# Tuning a nanobody against endoribonuclease YbeY

The starting design is a 125-residue nanobody that has no reliable predicted position on its target, the bacterial endoribonuclease YbeY. All structures and outcomes here are computational predictions from a model of the interface, not experimental measurements.

Target sequence: MSLSITKRTKKPLPRLSFESMKNKVLGKKYNLSLVFSGDTLMKRLNKKYRKKDYAPNVLSFPIDKEEGEIFISTSVAERESKKFAMSYKSFIGYLFIHGMLHLKGHRHGSKMNRMERELLKSFRLS

Starting nanobody: QVQLQESGGGLVQAGGSLRLSCAASGGTFSIYAMGWFRQAPGKEREFVAASLWYSGRTYYADSVRGRFTISRDNAKNTVYLEMNSLKPEDTAVYYCAAKGKPTSGLRGEEYYNFWGQGTQVTVSS

Predicted starting complex, target first:
């Protein structure tokens, strides 16, 4: 109930402590839906909602008070992780943290970057 | 454009059960969430339940939690509302609705873009 994970892609998911990460960032009472998808759905959502014509690596949607949904593209994440010399596991962890910080209302900037680095370190994701 | 058709309403005794169906057609890729609302005579339309299209996660009004269950048949693009332990105060026209935008807000009718015509549920005492 607190965290649900839906896989809409055939790519394997990394072994991450998603619930622990969610509880650390959003708290135990926050209800989060995490959806792993492919490029087609991500591109469609991005074009429809954000008016951008490409497949993003992560999208975050507030649903209601203490309710949210995050979509992560496994294929985009895999390709981008290689560009940044990061493991697939660590990059998925980063995207998940990034999406949750956006659900908390944080915007891109130095403060958000520091929080991301600290959280990655605490979960041993490099 | 998304089209919604409810069915399954009727007359039922208090304590009884009823299952409503909502068939979605016409561009279901435009759906982010499906919801059920109801409107009793002389009252505002109120939220009953919702399900997120891609994850299947469900939400309920407090007045129906534990008695009503929203579910989905993916193969039929159909959403159901199983209503158990019905009470006279559940008497209303029940509407199926679809939310096309992944914006904040789930429990208000203003967040839903597509609506069925409604099906009457009458619970006799």

Residues are numbered sequentially along each chain, without an antibody numbering scheme. Substitutions are always in the nanobody.

## Round 1: Y59N and S104T

With Y59N in CDR2 and S104T in CDR3, the design scores below the start. Neither version docks convincingly, so contacts cannot explain the difference. Both substitutions are dropped.

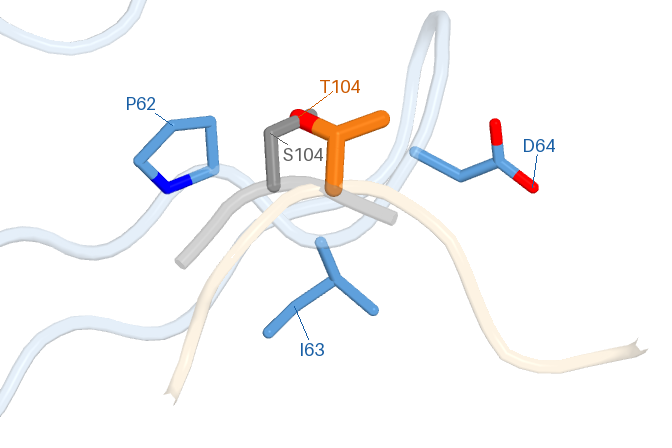
S104T near target P62, I63 and D64, with the old side chain gray, the new one orange and target residues blue. The close-ups each come from a single predicted structure, whose polar contacts are dashed; the text counts only contacts that most of the models share.

## Round 2: R57K and T103S

R57K in CDR2 and T103S in CDR3 improve the modelled interface, and both are kept. A credible pose appears, with K57 against target N31 and S33, and S103 grazing target P62. Each substitution trims a side chain while preserving its character, which may ease the fit, but their effects cannot be separated.

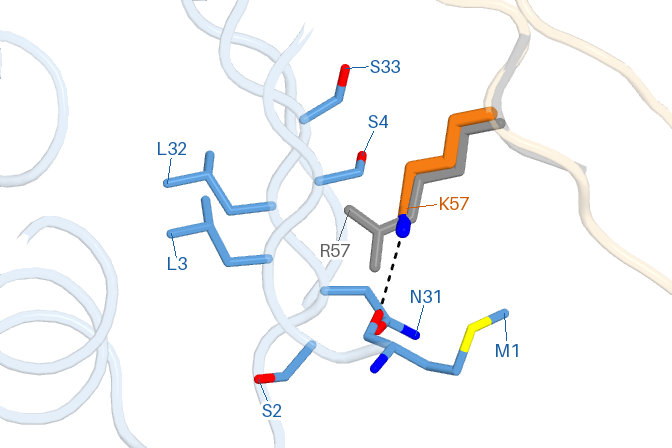
R57K beside target N31, L32 and S33.

## Round 3: Y54R and G105Y

Predicted affinity decreases sharply with Y54R in CDR2 and G105Y in CDR3, and the pose becomes unreliable. In the best design so far, Y54 rests on target R8, L41, L45 and F71, while G105 hydrogen-bonds to target I63, backbone to backbone. Arginine brings charge to a largely hydrophobic patch, and tyrosine may crowd the backbone pairing.

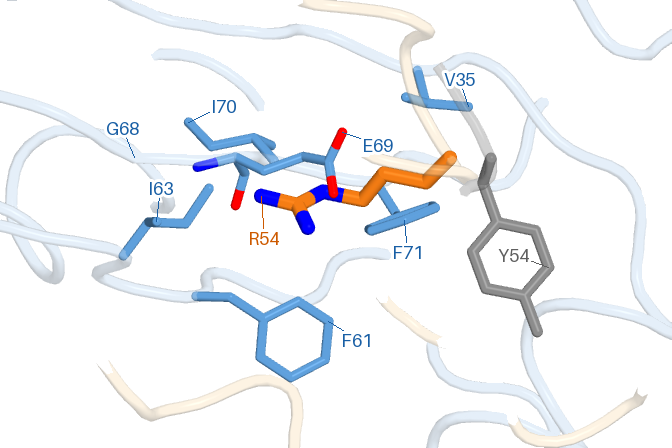
Y54R, laid onto the earlier design's pose, near target F61, E69 and F71.

## Round 4: Y54E and Y59T

The CDR2 pair Y54E and Y59T scores far below the best design so far. The model no longer settles on a placement. Glutamate is probably a poor partner for the target leucines and phenylalanine around Y54, and threonine may be too short to reproduce Y59's contact with target E67.

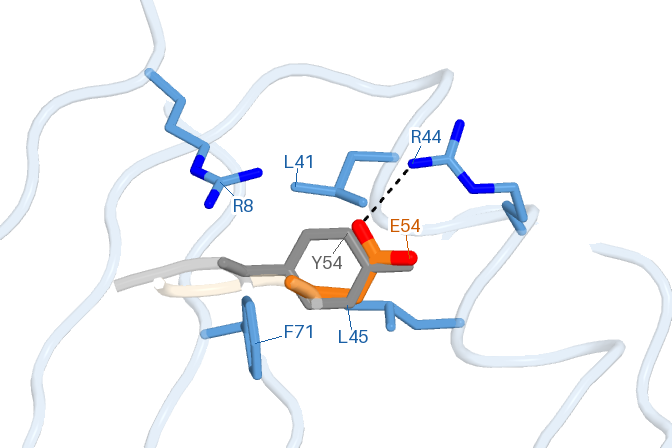
Y54E among target R8, L41, L45 and F71.

## Round 5: F29Y and G105Y

Combining F29Y in CDR1 with G105Y makes the design much less likely to bind, by the model. F29 only brushed target K48, whereas G105 bonded to the backbone of target I63. Both variants carrying G105Y lose their pose, which suggests little room there, although it is never tested alone.

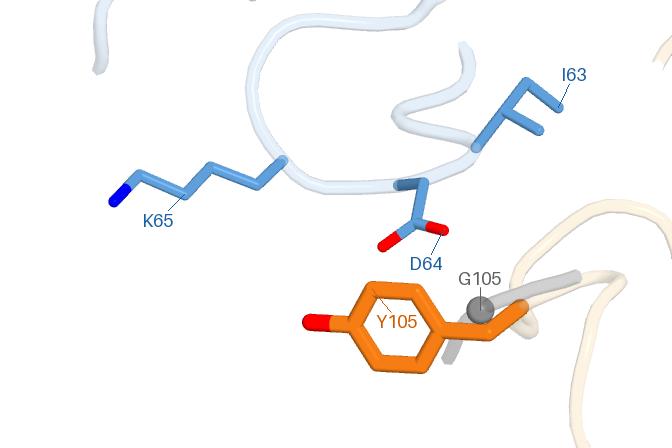
G105Y beside target I63, D64 and K65.

## Round 6: S55N, S104Y, L106I and G108S

S55N in CDR2 joins S104Y, L106I and G108S in CDR3, and predicted affinity increases. All four carry forward, and the pose shifts.

N55 keeps serine's hydrogen bond to target E69 but loses those to T6 and S33. Y104 lies against target D64, where serine only skimmed P62 and I63. I106 retains leucine's contact with target I63, adds a backbone-to-backbone bond to it and reaches D64. Position 108 stays clear of the target.

Elsewhere, nanobody I31 and Y54 engage target Y49, and Y54 releases R8. Nanobody Y32 trades target I63 and E69 for a bond to P62's backbone. The gain may reflect this whole reseating.

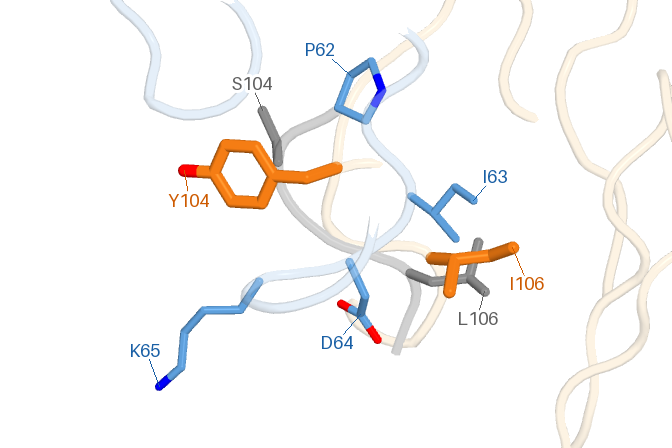
L106I and S104Y along target P62 to K65, with the old binder laid onto the new pose.

## Round 7: L52Y and Y104F

The modelled interface deteriorates badly with L52Y in CDR2 and Y104F in CDR3, leaving no dependable pose. L52 sat against target I63, where a tyrosine may be too bulky. Y104 lay against target D64, which could favor a hydroxyl over a bare ring. Either substitution could be responsible.

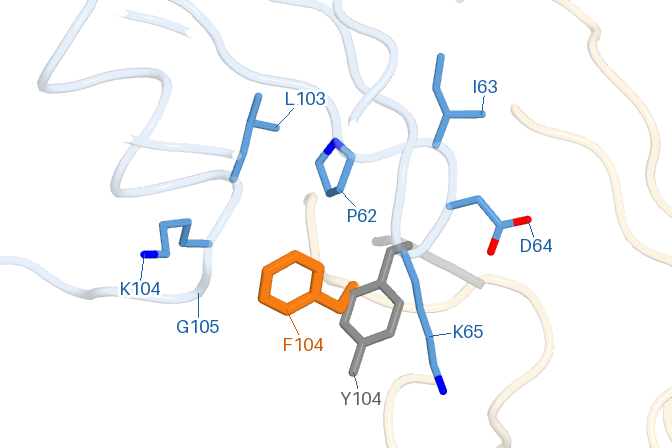
Y104F near target P62, I63, D64 and K65.

## Round 8: I31L, Y32H, Y54I and K57S

I31L and Y32H in CDR1, with Y54I and K57S in CDR2, score far below the best design so far. The docking becomes uncertain. Previously, I31's backbone bonded to target Y49, Y32 leaned on Y49 and F61, Y54 covered L45, Y49, F61, E69 and F71, and K57 formed a salt bridge with E67. Losing two large rings and a charge together plausibly removes too much support.

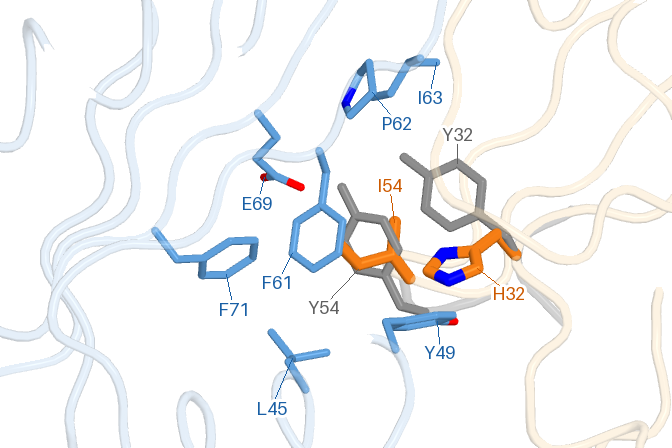
Y54I and Y32H, laid onto the earlier design's pose, near target L45, Y49, F61 and F71.

## Round 9: S103R and I106L

Predicted affinity decreases steeply with S103R and I106L in CDR3. Like serine, R103 only grazes target P62 and I63. L106 keeps its contacts with target I63 but loses D64, and nanobody K57's salt bridge to target E67 disappears. These losses may contribute, though they seem modest for so large a drop.

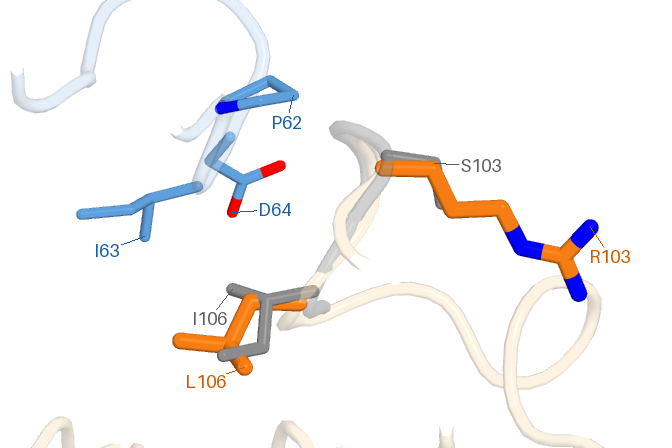
I106L and S103R beside target P62, I63 and D64.

## Round 10: Y104S and E109P

Y104S and E109P, both in CDR3, improve the modelled interface and are kept. The restored serine still touches target D64 and now hydrogen-bonds to the backbones of D64 and K65, so the ring is evidently dispensable. Position 109 makes no lasting contact either way. Proline might stiffen the loop, and removing glutamate might ease repulsion from this acidic part of the target.

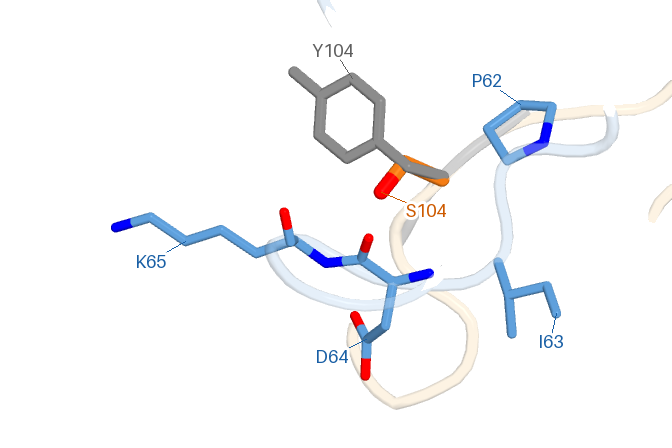
Y104S next to target D64 and K65.

## Round 11: Y32P and Y111K

By the model, Y32P in CDR1 plus Y111K in CDR3 is far less likely to bind, and its placement is unresolved. Proline cannot reproduce Y32's aromatic contact with target Y49 and F61 or its bond to P62, and it may distort the loop. Y111 had no persistent target contact, so any effect there is probably indirect.

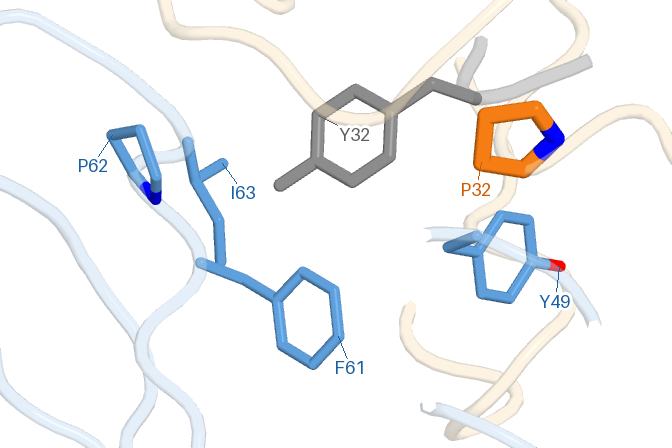
Y32P near target Y49, F61, P62 and I63.

## Round 12: S30N and Y54R

S30N in CDR1 with Y54R brings a large decrease in predicted affinity. S30 hydrogen-bonded to target K51 and the backbone of K48, but asparagine hardly reaches either. R54 keeps target L45 and F71 and forms a salt bridge with E69, yet gives up Y49 and F61. Nanobody N55 loses E69, while G105 gains a backbone bond to target D64. The new polar contacts apparently cannot repay the losses.

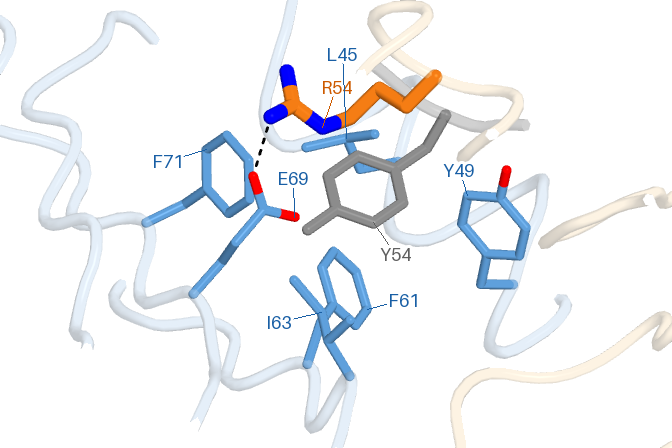
Y54R among target L45, Y49, F61, E69 and F71.

## Round 13: Y32F and S103T

Y32F in CDR1 and S103T in CDR3 leave predicted affinity essentially unchanged, and neither is adopted here. F32 still meets target Y49 and F61 but lacks the hydroxyl to bond with P62. Threonine skims target P62 and I63 as serine did, and nanobody N55 lets go of E69. The ring at 32 seems to matter more than either lost hydrogen bond.

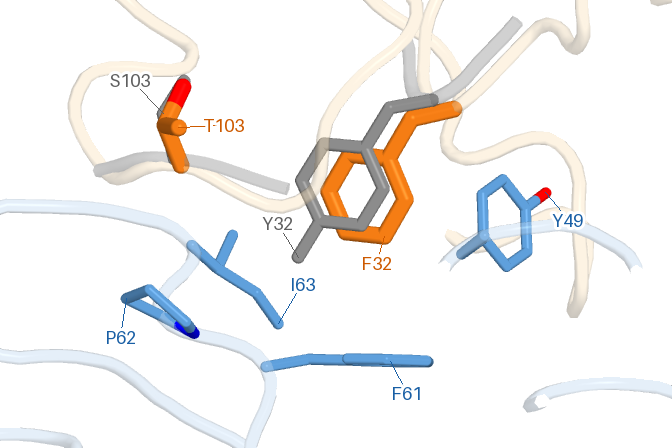
Y32F and S103T near target Y49, F61, P62 and I63.

## Round 14: Y54L and N55V

With Y54L and N55V in CDR2, the modelled interface deteriorates severely. L54 contacts target R44, L45, K48 and Y49, abandoning F61, E69 and F71. V55 touches F71 instead of bonding to E69. Nanobody F29 gains a bond to target K48, and R107 gains bonds to D64 and E67, but Y32 loses its bond to P62, and K57 and Y59 lose theirs to E67. Hydrophobicity alone seems insufficient at 54.

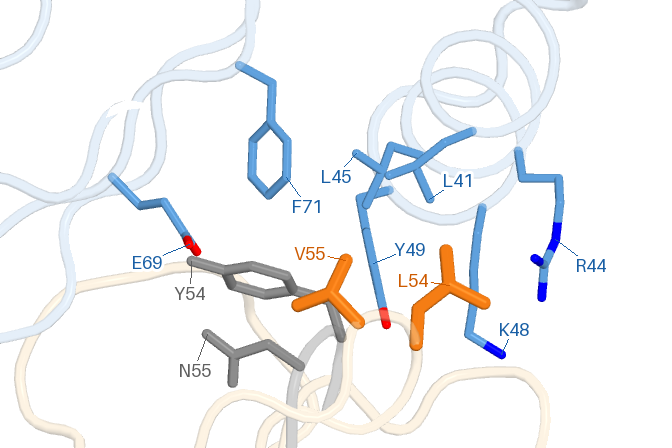
Y54L and N55V near target R44, L45, K48, Y49 and F71.

## Round 15: Y32L and R107S

Y32L in CDR1 and R107S in CDR3 score well below the best design so far, and the model cannot position the variant reliably. Leucine lacks the flat face that Y32 offered target Y49 and F61, and serine cannot replace R107's salt bridge with target D64. Both losses are plausible causes.

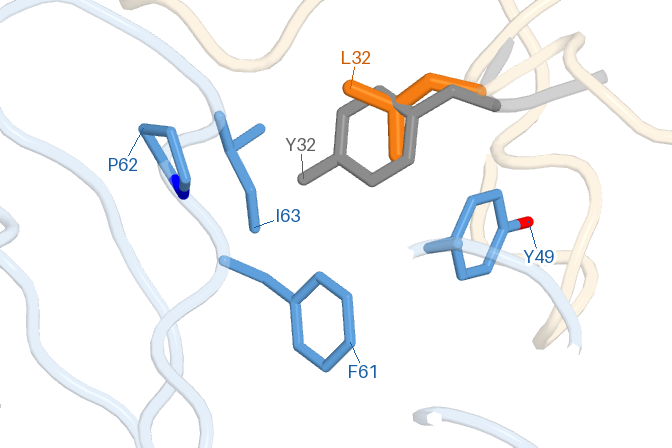
Y32L, laid onto the earlier design's pose, near target Y49 and F61.

## Round 16: I31Y and S103L

Predicted affinity decreases greatly with I31Y in CDR1 and S103L in CDR3, and no clear pose survives. I31 bonded to target Y49 through its backbone, and S103 touched target P62 and I63 only lightly. Larger side chains might disturb these loops, but the contacts do not establish why.

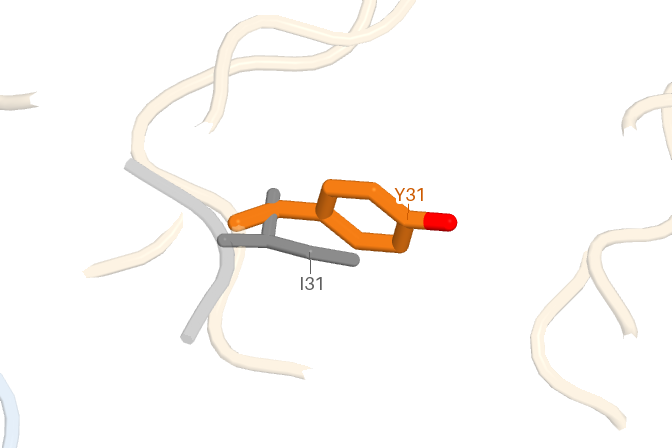
I31Y, with no target residue close enough to be drawn.

## Round 17: Y32F and K99L

Y32F in CDR1, paired with K99L in CDR3, is more likely to bind, by the model, and both are kept. F32 gives up the bond to target P62 but adds I63 to its contacts with Y49 and F61. Nanobody P102 now rests on P62, and S103 forms backbone-to-backbone bonds with P62 and I63. Lost along the way are Y54's contact with target Y49, N55's bond to E69 and S104's bond to D64.

Neither residue at 99 holds on to the target. Since Y32F gave no gain alongside S103T, leucine may help by reshaping CDR3, though no variant isolates it.

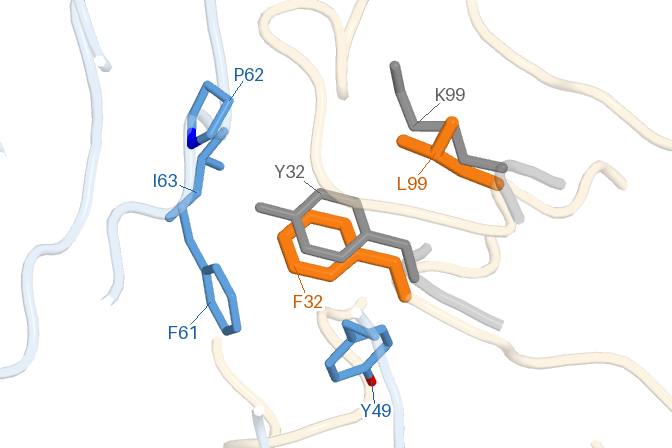
Y32F beside target Y49, F61, P62 and I63, in the variant that also carries K99L.

## What YbeY wants from a binder

The round 17 design is the best overall, with a confidently modelled interface that scores far above the start. It carries Y32F, S55N, R57K, K99L, T103S, L106I, G108S and E109P.

Final nanobody: QVQLQESGGGLVQAGGSLRLSCAASGGTFSIFAMGWFRQAPGKEREFVAASLWYNGKTYYADSVRGRFTISRDNAKNTVYLEMNSLKPEDTAVYYCAALGKPSSGIRSPEYYNFWGQGTQVTVSS

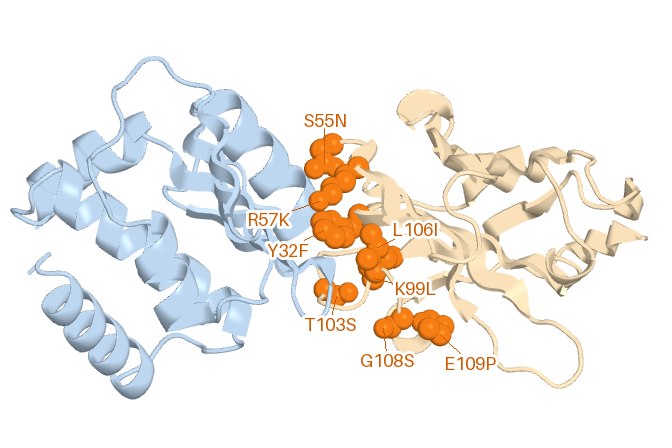
The final complex, with the target pale blue, the binder pale orange and side chains that differ from the start as orange spheres.

The predictions favor covering the hydrophobic patch between the target's helix (L45, Y49) and strands (F61, I63, F71). That means phenylalanine or tyrosine at nanobody position 32, and tyrosine at 54, which also hydrogen-bonds to target E69. L52 and P102 complete the cover.

They also favor a CDR3 whose residues 103 to 106 pair backbone to backbone with target P62, I63 and K65, using a small side chain at 103, serine at 104, glycine at 105 and isoleucine at 106. Around the edge, K57 and Y59 engage target E67, R107 pairs with D64, and S30 and the backbone of I31 hold K48, Y49 and K51.

The changes to avoid are charged or aliphatic residues at 54, histidine, proline or leucine at 32, bulk at 103 or 105, and loss of the positive charges at 57 and 107. Each was tested alongside other substitutions, so these are inferred preferences, and whether any design really binds remains unknown.